# Designing a minibinder against RuvA

How can a small protein cover greasy side chains that sit among charged ones? That is the problem posed by this site on RuvA, the Holliday junction branch migration subunit, here from Bacteroidales. Its mostly helical surface mixes alanine, leucine and isoleucine with acidic and basic residues, so a binder must shield the first kind from water without stranding the second.

Target sequence: MIDYISGRLKTLTPTYAVIENSGIGYMVEISLQTYDFLSGKEDCTVYIQRQVNQRDGTEVDYGFSTREERELFKSITGVSGMGASSARMILSALSPSELKETILAEDTGRLKAIKGIGLKSAQRLVLELKDKMGKAEEGEAGILLRTNRNEIVEEATAALVNLGFARTNINKAVQTILKATPEASVEVIIKNALRML

Starting binder, an 87-residue helical protein: SKAAFNAEFAFQPILLRALVRVITSMIDELGGSDDQPEKARLVSYLNAMVAVLDRLEARVDPDNEYQLEQIRVHREQIRGLKERLAQ

Folding the sequences together gives this model.
Amino acid sequence: MIDYISGRLKTLTPTYAVIENSGIGYMVEISLQTYDFLSGKEDCTVYIQRQVNQRDGTEVDYGFSTREERELFKSITGVSGMGASSARMILSALSPSELKETILAEDTGRLKAIKGIGLKSAQRLVLELKDKMGKAEEGEAGILLRTNRNEIVEEATAALVNLGFARTNINKAVQTILKATPEASVEVIIKNALRML
Amino acid sequence: SKAAFNAEFAFQPILLRALVRVITSMIDELGGSDDQPEKARLVSYLNAMVAVLDRLEARVDPDNEYQLEQIRVHREQIRGLKERLAQ
């Protein structure tokens, strides 16, 4: 199994890329998110997930700019009724962080808005991926979820800086909020801080 | 600096969406109230968000349809919220 390909970016389209390594051009299917990341690069490293059609045995290599995106792709395709095409559409519409936020918030409406994703599929996606995120808390997925706490504080702070507040005042307000509500979400931190600033 | 822009762009949609959700909640809490100072505060937040989008759009590759579409979607959300406050 090929884990990644490093080489020269020979062809880039919104749906596939060709990476040349040692005289061989590897064609990989990509999301729009990966297309955006690869735009303007001469060389790249792309992480590979091979999907096999069980009916006819055809193989398609999917390429990702990060291991995190590849892991989410694998998780989506593991959901009953979800194939590689649906996973590519979801990861084209939502970044890995946006997808995790959507799943944790159980926002089926946001998932249903993605082309090719119906209400039942969105509900299964939320149910199964939220469950997988909880069960994987000790592994790599669990590490990603734990670092989310530091990112939440950074996100709330950056959002308040964008609104024009002084960082010193923001830090004081955020510290006060977290003492009272240690598990506050980004939105809760921002909203409570806006009442204090 | 290419890496710095990519990190900034990947980070900003998350921040803008959190702000949209918070401001929507605050508008819902107004519930048709005549609190003009609070309405003006909320409009100032929405204007600050537009300024962020202006800065991002100025740096986005004009051929990057994905990033341009993300900016367009956020602008429309902000416009809708401003309209709710004007009523």

All structures and binding outcomes here come from computation, not measurement. Each design is compared with the parent, the best binder up to that point.

## Design 1: L19Y

Binder L19, in helix 1, rests against target A159, L163 and I190. Can I order L19Y without worrying about losing binding?

Result: No, predicted binding drops sharply, and the parent stays. The variant cannot be placed reliably on the target. Tyrosine is probably too bulky and polar for this nonpolar spot.

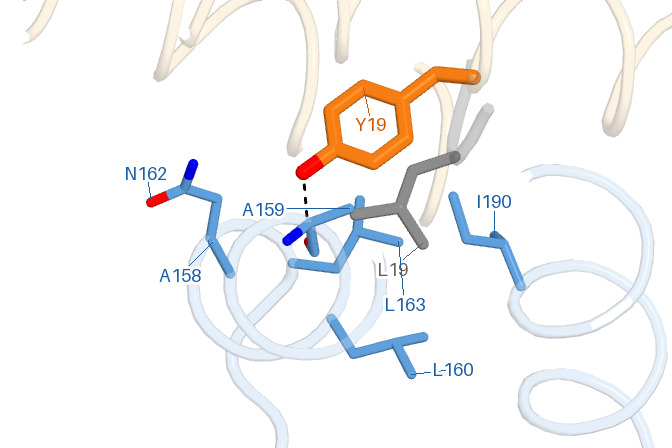
L19Y near target A159, L163 and I190, with the old side chain gray, the new one orange and target residues blue. Only one of the repeated predictions is pictured each time, with dashes for its possible hydrogen bonds; the text follows the consensus of the predictions, so the two can differ.

## Design 2: I14R/Y45W

Binder I14, in helix 1, only grazes target S97, E98 and E155, while Y45, in helix 2, lies against L163, F165 and L194. Is I14R/Y45W a gain, a loss or neutral?

Result: A predicted gain, and this becomes the parent. R14 forms a salt bridge with target E155, and W45 keeps the tyrosine's partners. Charge pairing and a broader ring could each help, but this design cannot separate them.

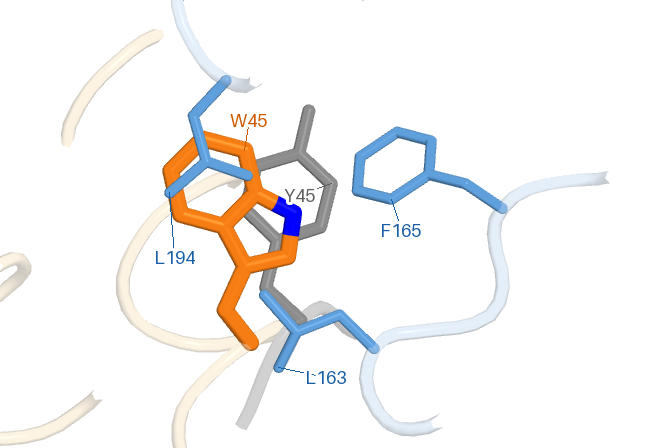
Y45W beside target L163, F165 and L194.

## Design 3: A10R/E38M/V43T

Binder A10, in helix 1, and E38 and V43, in helix 2, have no lasting contact with the target. Does A10R/E38M/V43T disrupt association?

Result: No, predicted association improves, and all three substitutions carry forward. R10 pairs with target D36, while M38 and T43 stay clear of the interface. The salt bridge is the visible change, but it need not be the cause.

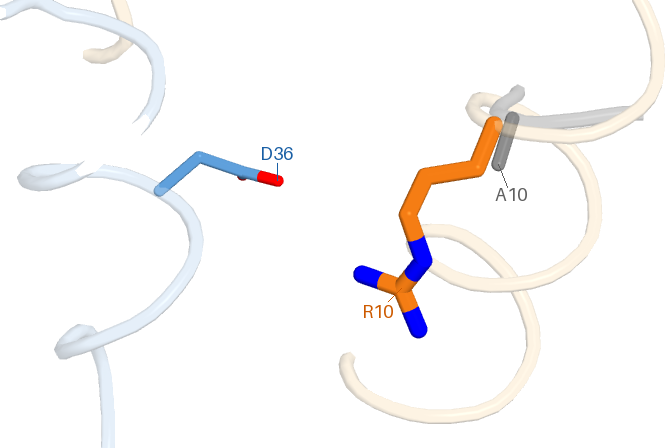
A10R near target D36, with the old binder overlaid on the new pose.

## Design 4: V22L

Binder V22, in helix 1, nestles against target E187, I190 and K191. Should V22L be considered a gain-of-binding variant?

Result: No, it loses heavily in predicted binding and is set aside. L22 meets the same residues, but binder S25 loses its hydrogen bond to target K191, and binder M26 parts from K191 and L194. The longer side chain may prop this end of the helix away.

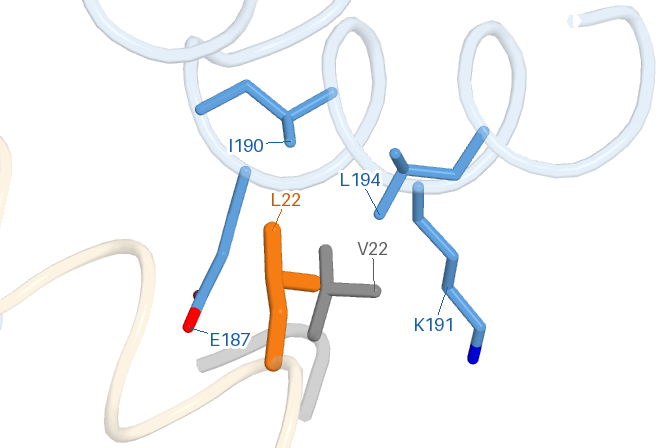
V22L among target E187, I190, K191 and L194.

## Design 5: P13Q

Binder P13 sits in helix 1 without a steady target partner. Would you keep P13Q or drop it?

Result: Keep it; predicted binding improves, making this the parent. Q13 has no steady partner either, but binder L19 regains contact with target I190. Proline lacks the backbone NH that helices use for hydrogen bonding, so replacing it plausibly steadies the helix.

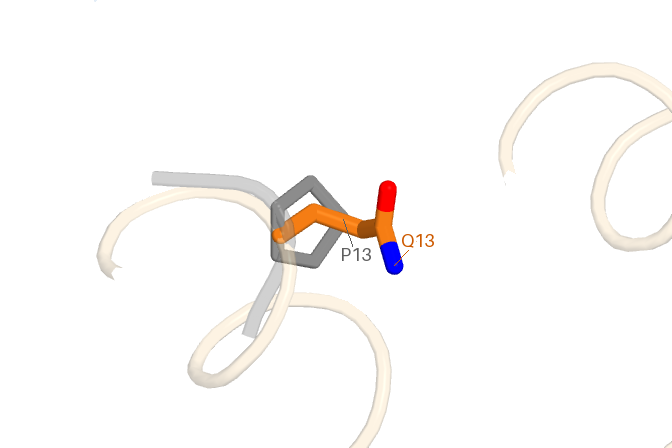
P13Q, with the old binder overlaid on the new pose and no target residue near enough to draw.

## Design 6: R10L/L15P/R17P

In the parent's helix 1, R10 now only brushes target D36 and F37, L15 lies against E155, A158 and A159, and R17 skims A93. Is R10L/L15P/R17P safe to order?

Result: No, binding likely drops, so the parent stays. The binder shifts, with L10 meeting target Q33, P17 meeting R110, and P15 keeping only A158 and A159. Binder R14 loses its salt bridge, L19 leaves I190, and Q12 now bonds to N162 through the backbone. The prolines may distort the helix, though neither is tested alone.

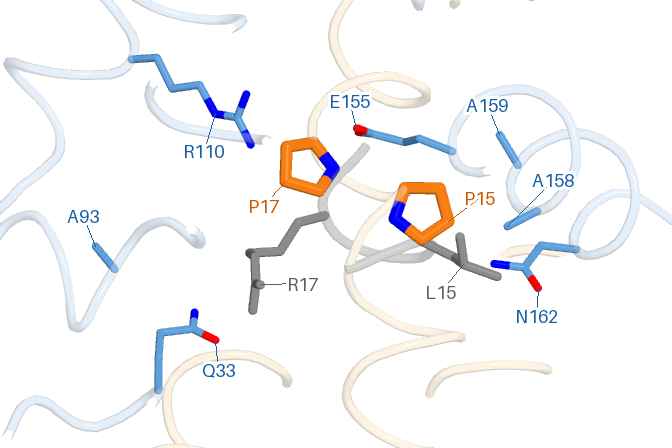
L15P and R17P with surrounding target residues, including R110, E155, A158 and A159.

## Design 7: R10A/R14S/R21L

In helix 1, binder R10 is barely engaged, R14 pairs with target E155, and R21 pairs with E187 while pressing against the like-charged target R110. Is R10A/R14S/R21L a gain, a loss or neutral?

Result: Neutral in the prediction, and the parent stays. A10 and S14 make no steady contact, while L21 leans on E187. Either these salt bridges add little, or relief from repulsion by R110 offsets their loss.

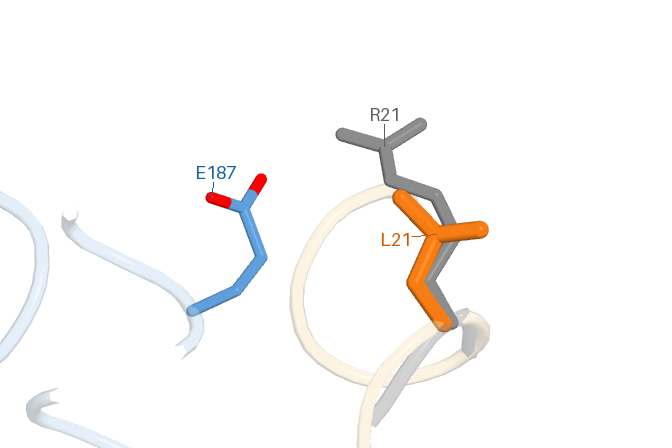
R21L beside target E187, with the old binder overlaid on the new pose.

## Design 8: V22A/V52F

Binder V22 touches target E187, I190 and K191, and V52, in helix 2, touches N162. Does V22A/V52F disrupt association?

Result: Yes, predicted association weakens, and neither substitution is kept. A22 retains I190 and K191 but no longer reaches E187, while F52 still meets N162. Alanine may underfill its space, or phenylalanine may crowd its own.

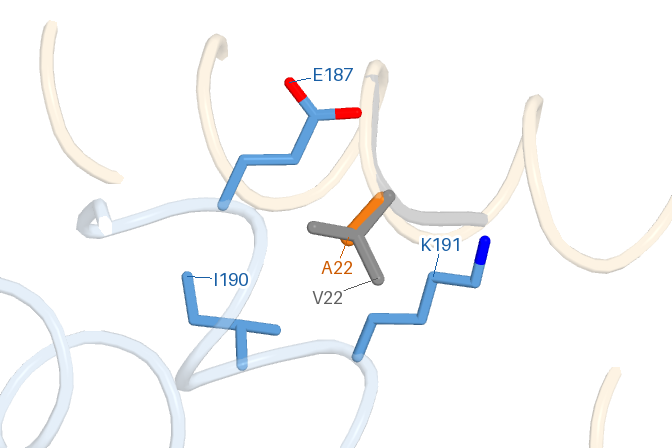
V22A near target E187, I190 and K191, with the old binder overlaid on the new pose.

## Design 9: R14I

Binder R14 forms a salt bridge with target E155, and R14I restores the starting residue. Does it count as a gain-of-binding variant?

Result: No, the predicted loss is large, and R14 stays. I14 settles against target S95, while binder N6 bonds to the backbone of S39 and binder F11 touches E155. The missing bridge is an incomplete explanation, since design 7 also lacks it. A branched, nonpolar side chain may be awkward beside this acidic surface.

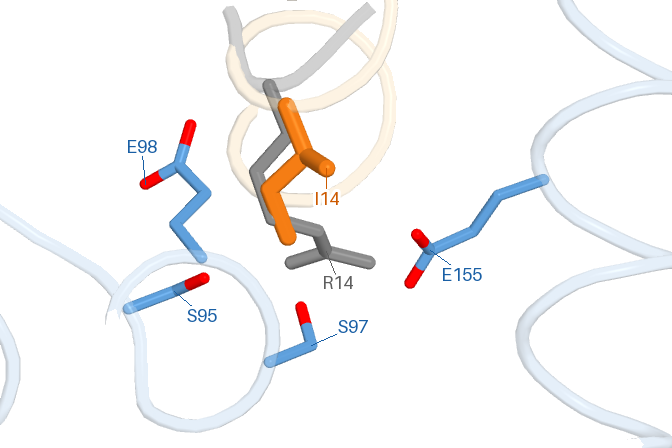
R14I among target S95, S97, E98 and E155.

## Design 10: N6H

Binder N6, early in helix 1, just reaches target S39. Would you keep N6H or drop it?

Result: Either way; predicted binding hardly shifts, and the parent stays. H6 hydrogen-bonds to target D36, while binder L19 loses touch with I190. An exposed hydrogen bond competes with water and may be worth little.

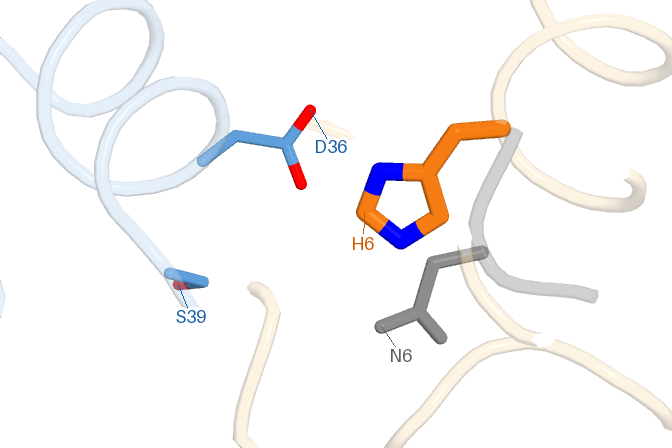
N6H near target D36 and S39.

## Design 11: Q12E

Binder Q12, in helix 1, hydrogen-bonds to target N162. Can I order Q12E without risking binding?

Result: Yes, binding should hold steady, though the parent is not replaced. E12 preserves the bond, and binder F11 gains contact with target E155. Glutamate has glutamine's reach and can also accept a hydrogen bond from asparagine, which probably explains the tolerance.

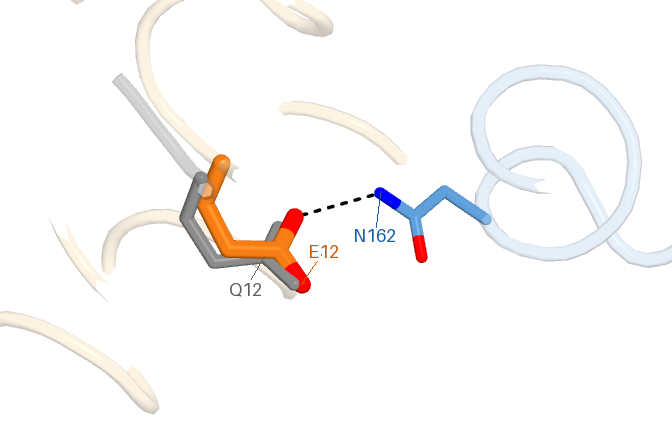
Q12E beside target N162.

## Design 12: F11A/L19G

In helix 1, binder F11 covers target A158, and L19 sits against A159, L163 and I190. Is F11A/L19G a gain, a loss or neutral?

Result: A large predicted loss, leaving the parent in place. Neither new residue holds a target contact, and the binder moves. Both substitutions strip away nonpolar surface, and glycine may also loosen the helix, so the blame cannot be divided.

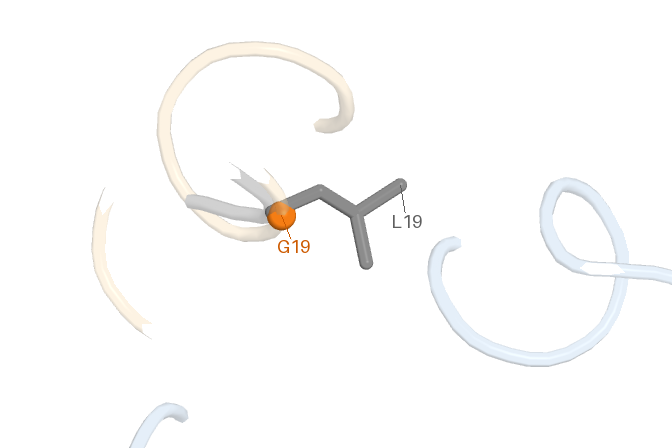
L19G, with the old binder overlaid on the new pose and no target residue near enough to draw.

## Design 13: R14F

Binder R14 pairs its positive charge with target E155. Does R14F disrupt association?

Result: No, predicted association is about the same, and the parent stays. F14 lies against target E98 and E155, while binder L19 loses I190. Position 14 apparently needs neither charge nor polarity. Isoleucine's trouble may instead be its branching next to the backbone, though the contacts do not settle this.

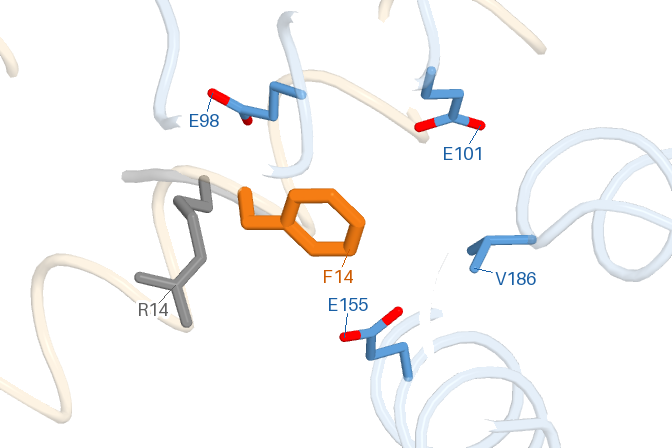
R14F among target E98, E101, E155 and V186.

## Design 14: Q12M/R21L/E29I

Along helix 1, binder Q12 bonds to target N162, R21 pairs with E187 beside R110, and E29 bridges to K191 and R195. Should Q12M/R21L/E29I be considered a gain-of-binding variant?

Result: No, it loses predicted binding and is not kept. M12 and I29 scarcely reach the old partners, while L21 rests on E187. The binder shifts, bringing F11 and R14 against target E155 and taking M26 off K191. Since R21L also appears in neutral design 7, the lost polar pairings at 12 and 29 are the likelier causes.

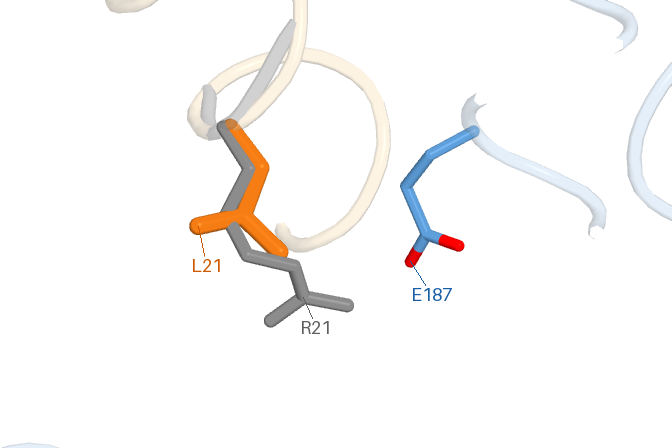
R21L next to target E187, with the old binder overlaid on the new pose.

## Design 15: A18F/L19F/V22I

Midway along helix 1, binder A18 grazes target V186, E187 and I190, L19 meets A159, L163 and I190, and V22 meets E187, I190 and K191. Would you keep A18F/L19F/V22I or drop it?

Result: Drop it; predicted binding suffers badly. F18 presses on V186 and E187, and I22 keeps valine's partners, but F19 retains only L163. In the shifted pose, binder M26 leaves target L194, R17 reaches E98, and Y66 meets Q33 and S92. The combined bulk probably keeps the helix from seating.

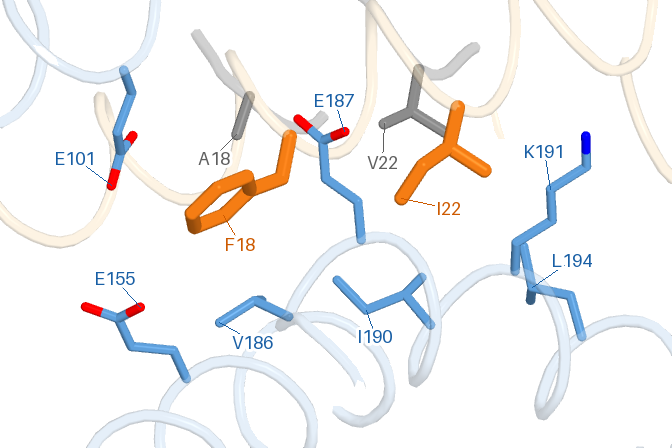
V22I and A18F with surrounding target residues, including V186, E187, I190 and K191.

## Design 16: E29D

Binder E29, late in helix 1, forms salt bridges with target K191 and R195. Can I order E29D without worrying about binding?

Result: Yes, binding should hold steady, and the parent stays. D29 keeps the same pairings. The flexible lysine and arginine can probably adjust to a shorter acid.

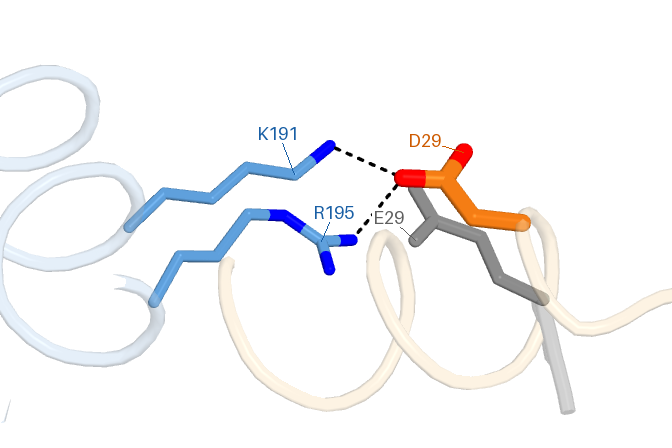
E29D facing target K191 and R195.

## Design 17: R10M

Binder R10, in helix 1, only skims target D36 and F37. Is R10M a gain, a loss or neutral?

Result: Neutral by prediction, so the parent stays. M10 has no steady target contact. Together with design 7, this suggests that the D36 pairing seen in design 3 is dispensable in this parent.

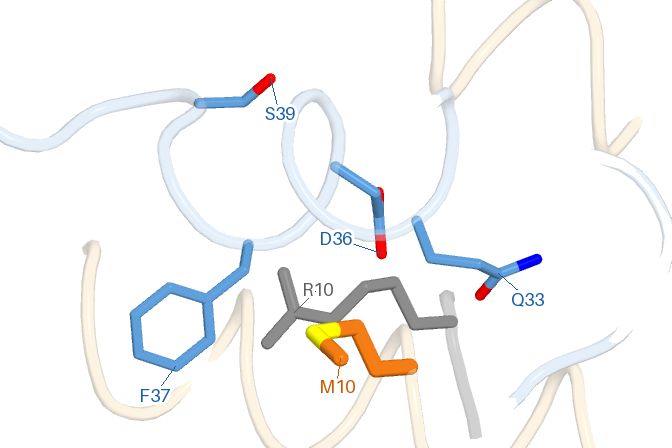
R10M near target Q33, D36, F37 and S39.

## What does this target want from a binder?

The best binder is design 5, which carries A10R/P13Q/I14R/E38M/V43T/Y45W. It is predicted to bind far better than the start, with a confidently modelled interface.

Final sequence: SKAAFNAEFRFQQRLLRALVRVITSMIDELGGSDDQPMKARLTSWLNAMVAVLDRLEARVDPDNEYQLEQIRVHREQIRGLKERLAQ

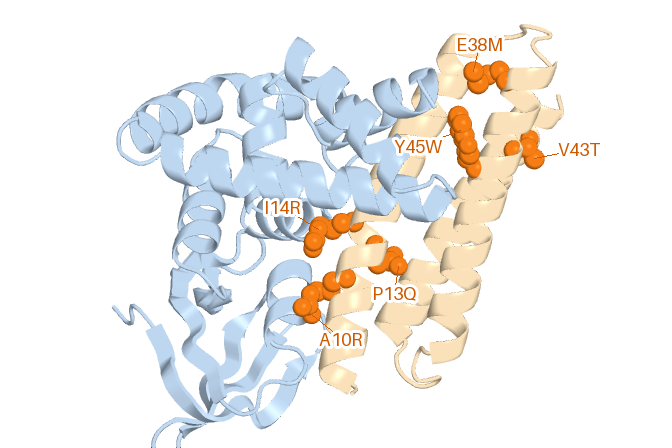
The final complex, with the target pale blue, the binder pale orange and side chains that differ from the start as orange spheres.

The predictions favor closely fitted nonpolar side chains along binder helix 1. F11 and L15 cover target A158, L19 meets A159, L163 and I190, V22 sits against I190 and K191, and M26 reaches L194. From helix 2, a large aromatic at 45 covers L163, F165 and L194. Binder A48, V52 and Y66 add packing, and R41 bonds to the target backbone, though none of these is tested alone.

Around this core, the predictions favor a hydrogen-bonding residue at 12 for target N162, an acid of either length at 29 for K191 and R195, and glutamine over proline at 13. Positions 6 and 10 appear tolerant, and 14 accepts arginine or phenylalanine.

The predictions argue against isoleucine at 14, prolines within helix 1, and replacing the polar contacts at 12 and 29 together with greasy ones. They are also consistently unfavorable to resizing L19 or V22: every design that does so, in either direction, is predicted to bind worse.